# Editing a nanobody against S-adenosylmethionine decarboxylase

The starting design is a 113-residue nanobody set against a largely helical surface of S-adenosylmethionine decarboxylase proenzyme, from Bacteria candidate phyla. All structures here, and all changes in binding, are predicted rather than measured.

Target: MREQALGRHLIVEVFDADPSLLNDAQALEQLLLDAARAAHATVIQSVFHQFSPYGVSGVVVIAESHLAIHTWPEYGYAAIDIFTCGPKMDLDAAIEVIRAGLGGRIFQIEIRRGQGVQSFQCAVGA

Starting design: QVQLQESGGGLVQAGGSLRLSCAASGNTFNLRLMGWYRQAPGKEREFVAAIALSGRAFYADSVKGRFTISRDNAKNTVYLQMNSLKPEDTAVYYCASIPYGYWGQGTQVTVSS

Backbone model:
Amino acid sequence: MREQALGRHLIVEVFDADPSLLNDAQALEQLLLDAARAAHATVIQSVFHQFSPYGVSGVVVIAESHLAIHTWPEYGYAAIDIFTCGPKMDLDAAIEVIRAGLGGRIFQIEIRRGQGVQSFQCAVGA
Amino acid sequence: QVQLQESGGGLVQAGGSLRLSCAASGNTFNLRLMGWYRQAPGKEREFVAAIALSGRAFYADSVKGRFTISRDNAKNTVYLQMNSLKPEDTAVYYCASIPYGYWGQGTQVTVSS
């Protein structure tokens, strides 16, 4: 039995992005929807909120889990996380759409979720 | 300001091909990610394909393997080659600069059975 996580959770930081895009909830919603579709996710719904005087928070709910964002336009910075529970989603495509759309530099860390759950279940078998 | 102009739409029989073009003019320095979208009557506008400045392309599931997006950066022009067309591909096709929100006026594609 292969050791597998239940999900992949990408924590993404975008630096030096275009401040005008980071303060535009409609543009960010379209970008994350496009990223989800390019990654072959099934979009269920999205909710985005424009803060005053600056910043956007939003989430795209997908059948495979979600994409979420919060922005600090005043610093050219966005925090993004992408969670997926299956192998079908092309996370590299999602990240590249976001990078190409926003500009700037990306730092990312992948966290494997549910690793301990699978290990416990395998240990019970014998 | 960026102006986008689509061309190449028309009427075609199922199984046929069309090539759409999108010429960009104006202040084009922020055209890092360009895309094609489509909207059938009574439906939401949907993503078809996108292409980054590097030439990397992305496709919706419904068109993958049948459509090819490309770009000529020297001409600021994006293309959509549509093969094996189906009646469900019938829509107005829009070119857009993602995510800056510059949109063309659209070009009609009609696929008859």
């Amino acid at each position: 039995m292969r050791e597998q996580a239940l999900g992949r959770h990408l924590i993404v930081e975008v630096f030096d992005a275009d401040p005008s895009l980071l303060n535009d909830a409609q543009a960010l919603e379209q970008l994350l929807l496009d990223a989800a579709r390019a990654a072959h996710a099934t979009v269920i719904q999205s909710v985005f909120h424009q803060f005053s005087p600056y910043g956007v928070s939003g989430v795209v709910v997908i059948a495979e889990s979600h994409l979420a964002i919060h922005t600090w336009p005043e610093y050219g910075y966005a925090a993004i996380d992408i969670f997926t529970c299956g192998p079908k989603m092309d996370l590299d495509a999602a990240i590249e759409v976001i990078r190409a759309g926003l500009g700037g530099r990306i730092f990312q860390i992948e966290i494997r979720r549910g690793q301990g759950v699978q290990s416990f279940q395998c240990a019970v078998g014998a | 300001q960026v102006q986008l102009q689509e061309s190449g739409g028309g009427l075609v029989q199922a199984g046929g091909s069309l090539r759409l073009s999108c010429a960009a003019s104006g202040n084009t320095f922020n055209l890092r990610l360009m895309g094609w979208y489509r909207q059938a009557p009574g439906k939401e506008r949907e993503f078809v394909a996108a292409i980054a400045l590097s030439g990397r392309a992305f496709y919706a599931d419904s068109v993958k393997g049948r459509f090819t997006i490309s770009r000529d950066n020297a001409k600021n022009t994006v293309y959509l080659q549509m093969n094996s067309l189906k009646p469900e591909d019938t829509a107005v096709y829009y070119c857009a600069s993602i995510p800056y929100g510059y949109w063309g006026q659209g070009t009609q594609v009609t696929v008859s059975s």

Residues are numbered sequentially along each chain, without an antibody numbering scheme. In the binder's CDR1, Arg32 hydrogen-bonds to the backbone of target Ala100, Gly101 and Leu102, while Leu33 rests against Val97, Ala100 and Gly101. Phe58 in CDR2 covers a mostly nonpolar patch, and Pro99 and Tyr100 in CDR3 meet the area around target Leu21. The framework also takes part: Tyr37 hydrogen-bonds to target Asp34, Phe47 lies against Asp34, Arg37 and Ala38, and Asp61 and Lys64 meet His40.

Each design makes one edit to the baseline, meaning the best design so far.

## Design 1: Phe58 to Val

Binder Phe58, in CDR2, packs against target Ala38, Ala93, Glu96 and Val97. Think of Phe58 to Val as a predicted downgrade to binding. The variant has no reliable placement on the target, so its contacts are unknown. Valine probably cannot span the patch that the ring covers, and the baseline stays.

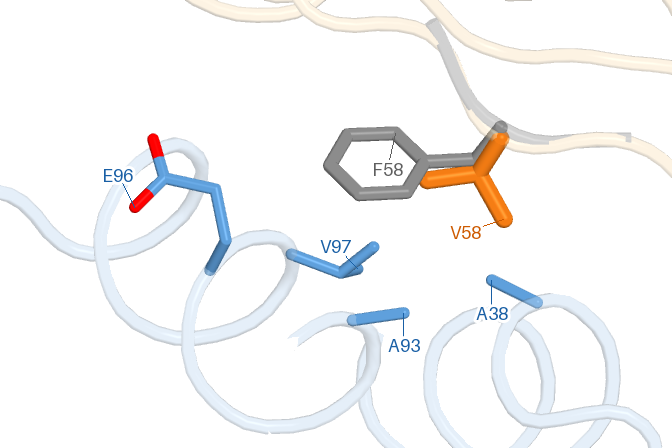
Phe58 to Val, overlaid on the baseline pose near target Ala38, Ala93, Glu96 and Val97, with the old side chain gray, the new one orange and target residues blue. Here and below, any dashes link polar atoms that lie close in one sampled model; the text follows the consensus of the predictions, so the two can differ.

## Design 2: Ala52 to Ile

Also in CDR2, binder Ala52 only grazes target Glu96 and Ala100. When Ile is introduced, the complex is predicted to be tighter. Ile52 packs against target Ala100, although binder Arg32 loses its hydrogen bond to the Leu102 backbone. The larger nonpolar side chain likely fills space that alanine leaves open. This design becomes the baseline.

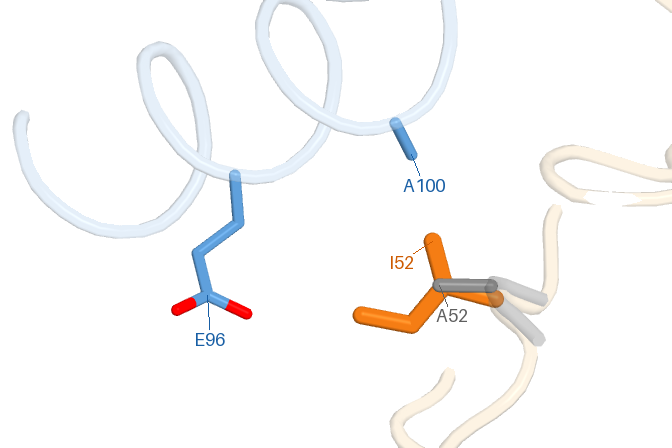
Ala52 to Ile, beside target Glu96 and Ala100.

## Design 3: Tyr59 to His

Binder Tyr59 sits in CDR2 at the rim of the interface, brushing target Arg37 and His40. What the His variant does to predicted binding is improve it. His59 makes only glancing contact with target His40, which does not explain the gain. Elsewhere, binder Arg56 forms a salt bridge with target Asp92, so the benefit may be indirect. His59 joins Ile52 in the baseline.

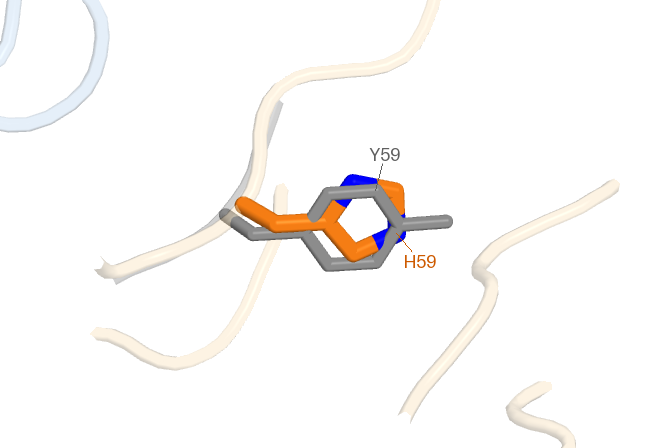
Tyr59 to His, with no target residue close enough to be drawn.

## Design 4: Tyr100 to Phe

In CDR3, binder Tyr100 hydrogen-bonds to target Asp18 and leans on Leu21. With Phe in its place, predicted binding is down against the baseline. The ring still meets Leu21, but the hydrogen bond is gone, and binder Leu33 no longer packs against target Gly101. Phenylalanine lacks tyrosine's hydroxyl, so the result suggests that Asp18 needs a polar partner. The edit is dropped.

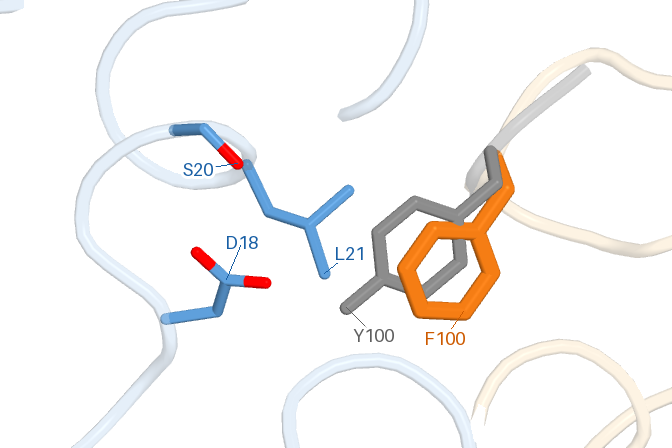
Tyr100 to Phe, near target Asp18, Ser20 and Leu21.

## Design 5: Ile52 to Ala

Binder Ile52 rests on target Ala100. Returning it to Ala, with His59 still present, is expected to weaken binding. Ala52 again only skims Glu96 and Ala100. Binder Arg32 regains its bond to the Leu102 backbone, Leu33 picks up target Val97, and Arg56 picks up Glu96. However, Arg56 loses its salt bridge to Asp92, and binder Ile98 loses its packing on Gln30. Isoleucine may therefore both fill a gap and help seat other contacts, and it stays.

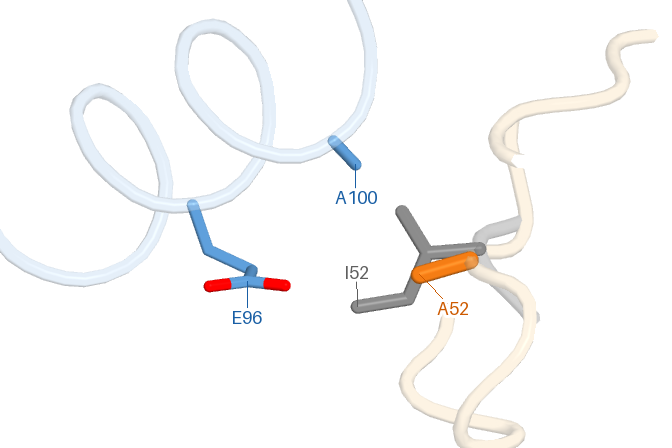
Ile52 to Ala, beside target Glu96 and Ala100.

## Design 6: Phe58 to Ile

In the current baseline, binder Phe58 covers target Ala38, Ala93 and Val97. Think of Ile here as a large downgrade to predicted binding. No trustworthy pose emerges. Isoleucine is strongly hydrophobic, but its branched shape probably makes a poor substitute for a flat ring. The baseline is unchanged.

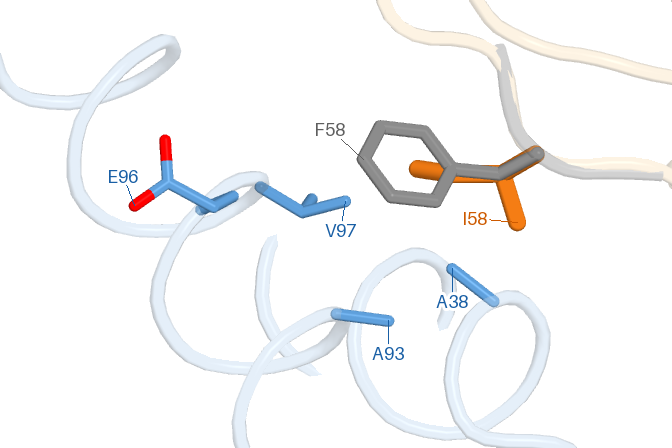
Phe58 to Ile, overlaid on the baseline pose near target Ala38, Ala93, Glu96 and Val97.

## Design 7: Ile98 to Leu

Binder Ile98, in CDR3, packs against target Gln30 and Leu31. When Leu is introduced, the modelled complex is much weaker. Leu98 merely brushes Gln30 and Asp34, and binder Leu33 loses its packing on target Gly101. The two side chains are isomers, but isoleucine branches closer to the backbone, which apparently suits this stretch of helix. Ile98 is kept.

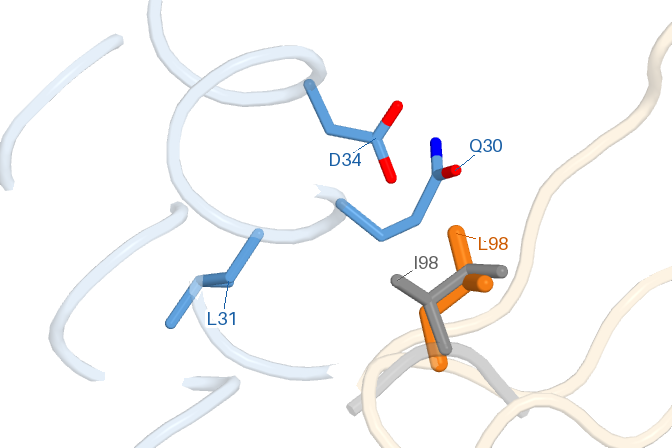
Ile98 to Leu, near target Gln30, Leu31 and Asp34.

## Design 8: Phe58 to Leu

This edit puts Leu where the binder's Phe58 ring meets target Ala38, Ala93 and Val97. What the variant does to predicted binding is reduce it sharply, and its position on the target is uncertain. Leucine branches at the same carbon as phenylalanine, so the likely shortfall is the ring's broad face and reach. The edit is discarded.

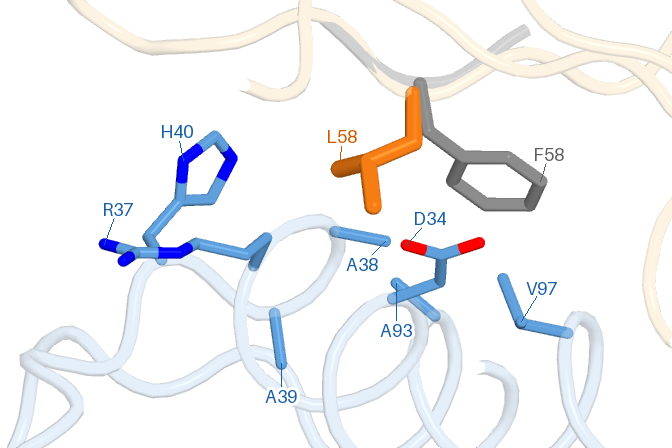
Phe58 to Leu, overlaid on the baseline pose among target residues including Ala38, Ala93 and Val97.

## Design 9: Arg56 to Glu

Binder Arg56, in CDR2, pairs with target Asp92 and can also form a salt bridge with Asp90. With Glu at this position, predicted binding is far down against the baseline. The complex cannot be modelled with confidence. Reversing the charge removes the attraction to these aspartates and probably adds repulsion. The baseline keeps Arg56.

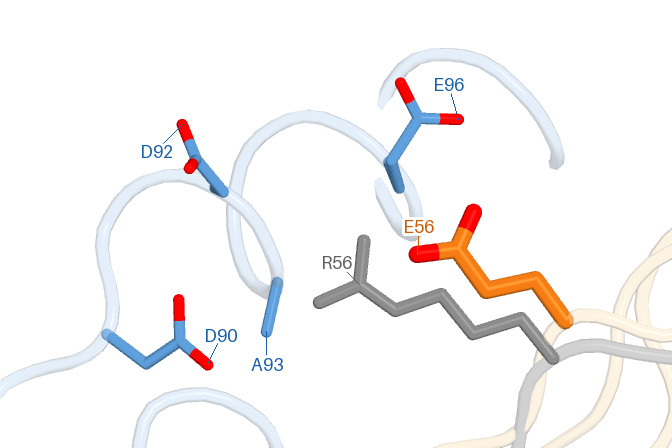
Arg56 to Glu, near target Asp90, Asp92, Ala93 and Glu96.

## Design 10: Phe58 to Ala

Here Ala replaces binder Phe58 over target Ala38, Ala93 and Val97. The edit is expected to weaken binding greatly, and it yields no dependable pose. A lone methyl group presumably leaves the patch uncovered, in line with the other smaller side chains tried here. Phe58 remains.

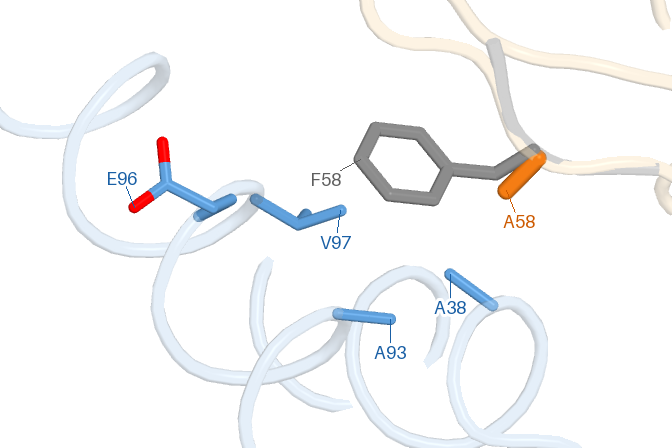
Phe58 to Ala, overlaid on the baseline pose near target Ala38, Ala93, Glu96 and Val97.

## Design 11: Arg32 to Val

In CDR1, binder Arg32 hydrogen-bonds to the backbone of target Ala100 and Gly101, at the end of a helix. Think of Arg32 to Val as a major predicted downgrade to binding. The variant finds no convincing placement. Helix ends like this one expose carbonyl oxygens that suit a positively charged hydrogen-bond donor, a role that valine's side chain cannot play. That is the likely cause, and the edit is dropped.

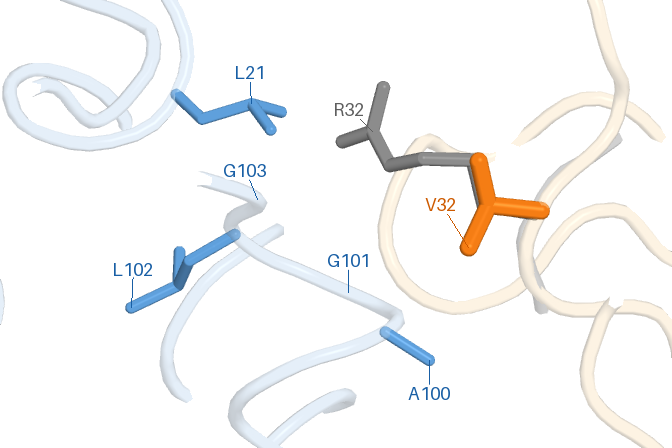
Arg32 to Val, overlaid on the baseline pose near target Leu21, Ala100, Gly101, Leu102 and Gly103.

## Design 12: Arg56 to Tyr

Binder Arg56 supplies a positive charge beside target Asp90 and Asp92. When Tyr is introduced, the complex is predicted to be far weaker, with no reliable pose. Tyrosine can donate a hydrogen bond but cannot form a salt bridge. Since a neutral residue also fares badly, repulsion alone probably does not explain the Glu result, and the positive charge itself seems to matter. The baseline stands.

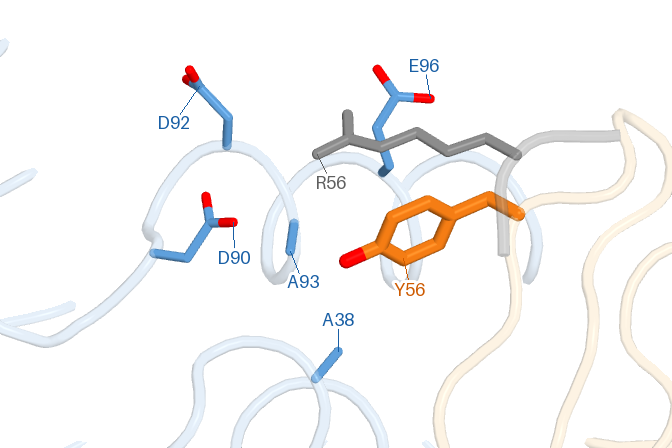
Arg56 to Tyr, near target Ala38, Asp90, Asp92, Ala93 and Glu96.

## Design 13: Arg32 to Trp

This edit places Trp where binder Arg32 bonds to the backbone of target Ala100 and Gly101. What the variant does to computed binding is reduce it substantially, leaving its pose in doubt. Tryptophan offers bulk and a ring NH, but like valine it lacks arginine's charge and flexible reach, which the helix end appears to need. Arg32 is retained.

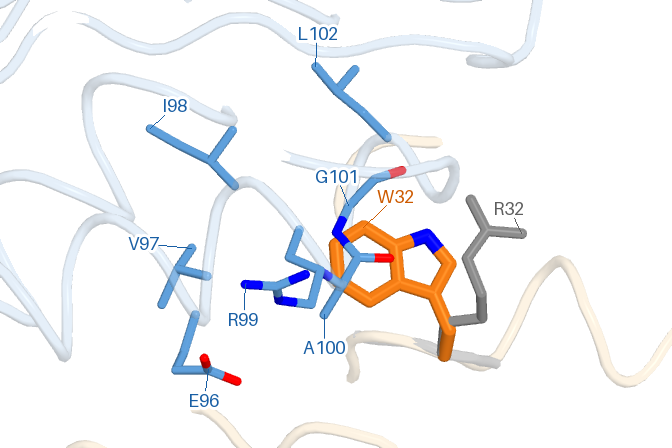
Arg32 to Trp, overlaid on the baseline pose along target Glu96 through Leu102.

## Design 14: Ile52 to Met

Binder Ile52 lies against target Ala100. With Met there, predicted binding is far below the baseline, and no credible arrangement of the complex emerges. Methionine is nonpolar too, but longer and more flexible. Taken with the alanine results, this suggests a space that suits a compact, branched side chain. Ile52 stays.

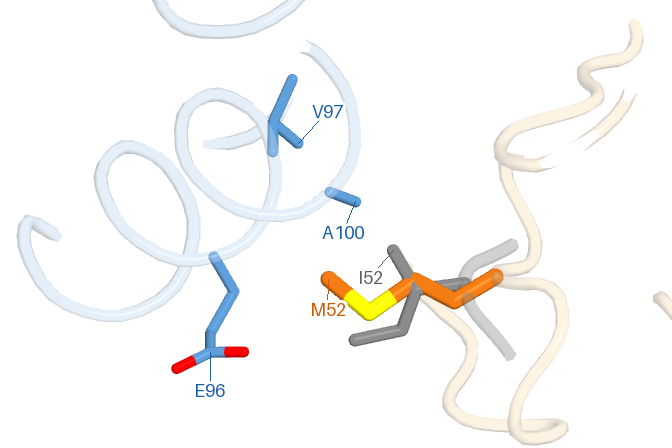
Ile52 to Met, near target Glu96, Val97 and Ala100.

## Design 15: Tyr100 to Arg

Binder Tyr100 offers a hydrogen bond to target Asp18 and packs against Leu21. Tyr100 to Arg is expected to improve binding greatly. Arg100 forms a salt bridge with Asp18, adds a hydrogen bond to target Ser20 and keeps the Leu21 packing. Binder Phe47 also regains its packing on target Ala38.

Arginine likely succeeds because its nonpolar stem can lie along the leucine while its charged tip meets the aspartate. This fits the predicted loss with Phe, which offers Asp18 no polar partner. The design becomes the baseline.

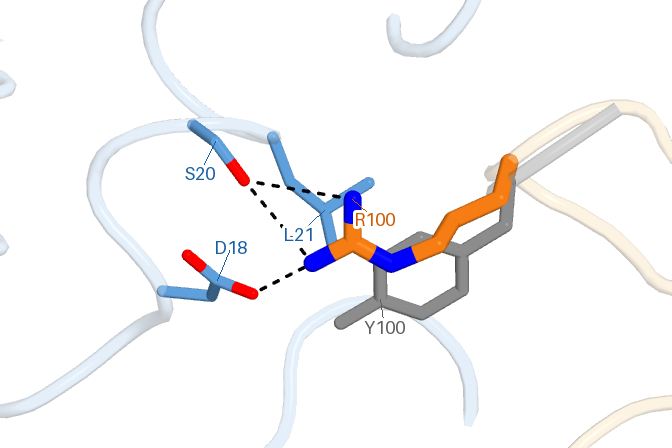
Tyr100 to Arg, near target Asp18, Ser20 and Leu21.

## Design 16: Pro99 to Ser

Next door in CDR3, binder Pro99 nestles against target Leu21, Ala27 and Gly101. Think of Pro99 to Ser as a steep downgrade to predicted binding. The variant cannot be placed with any certainty. Serine probably gives up both the nonpolar fit and the backbone rigidity of proline, and this edit cannot separate the two. The baseline is unchanged.

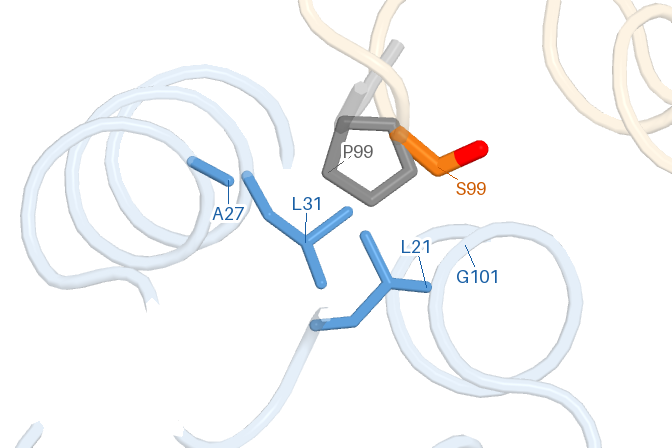
Pro99 to Ser, overlaid on the baseline pose near target Leu21, Ala27, Leu31 and Gly101.

## The resulting design

The best overall is design 15, which carries Ala52 to Ile, Tyr59 to His and Tyr100 to Arg. It is predicted to bind far better than the starting design, and its interface is modelled with confidence.

Final design: QVQLQESGGGLVQAGGSLRLSCAASGNTFNLRLMGWYRQAPGKEREFVAAIILSGRAFHADSVKGRFTISRDNAKNTVYLQMNSLKPEDTAVYYCASIPRGYWGQGTQVTVSS

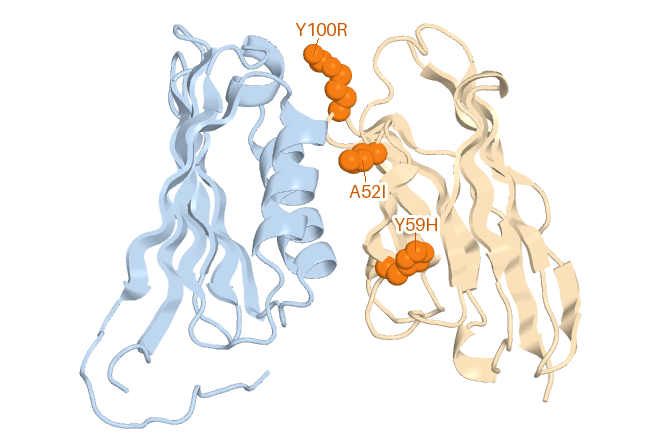
The whole final complex, with the target pale blue, the binder pale orange and the side chains that differ from the start as orange spheres.

## What this target wants from a binder

The predictions favor arginine at three binder positions: 32 against the target backbone at Ala100 and Gly101, 56 opposite Asp92, and 100 opposite Asp18 and Ser20.

They also favor closely fitted nonpolar side chains: Phe58 over target Ala38, Ala93 and Val97, Ile52 on Ala100, Ile98 on Gln30 and Leu31, and Pro99 against Leu21, Ala27 and Gly101. His59 is preferred to tyrosine, perhaps indirectly. Binder Leu33, Tyr37, Phe47 and Asp61 complete the interface, but go unedited, so their preferences are unknown.

The predictions argue against removing the positive charge at binder position 32 or 56, leaving target Asp18 without a polar partner, trading the Phe58 ring for an aliphatic side chain, or replacing Pro99 with serine. Even mild-looking swaps, such as Ile98 to Leu and Ile52 to Met, carry large predicted costs, so a nonpolar side chain should be chosen for its shape as well as its hydrophobicity.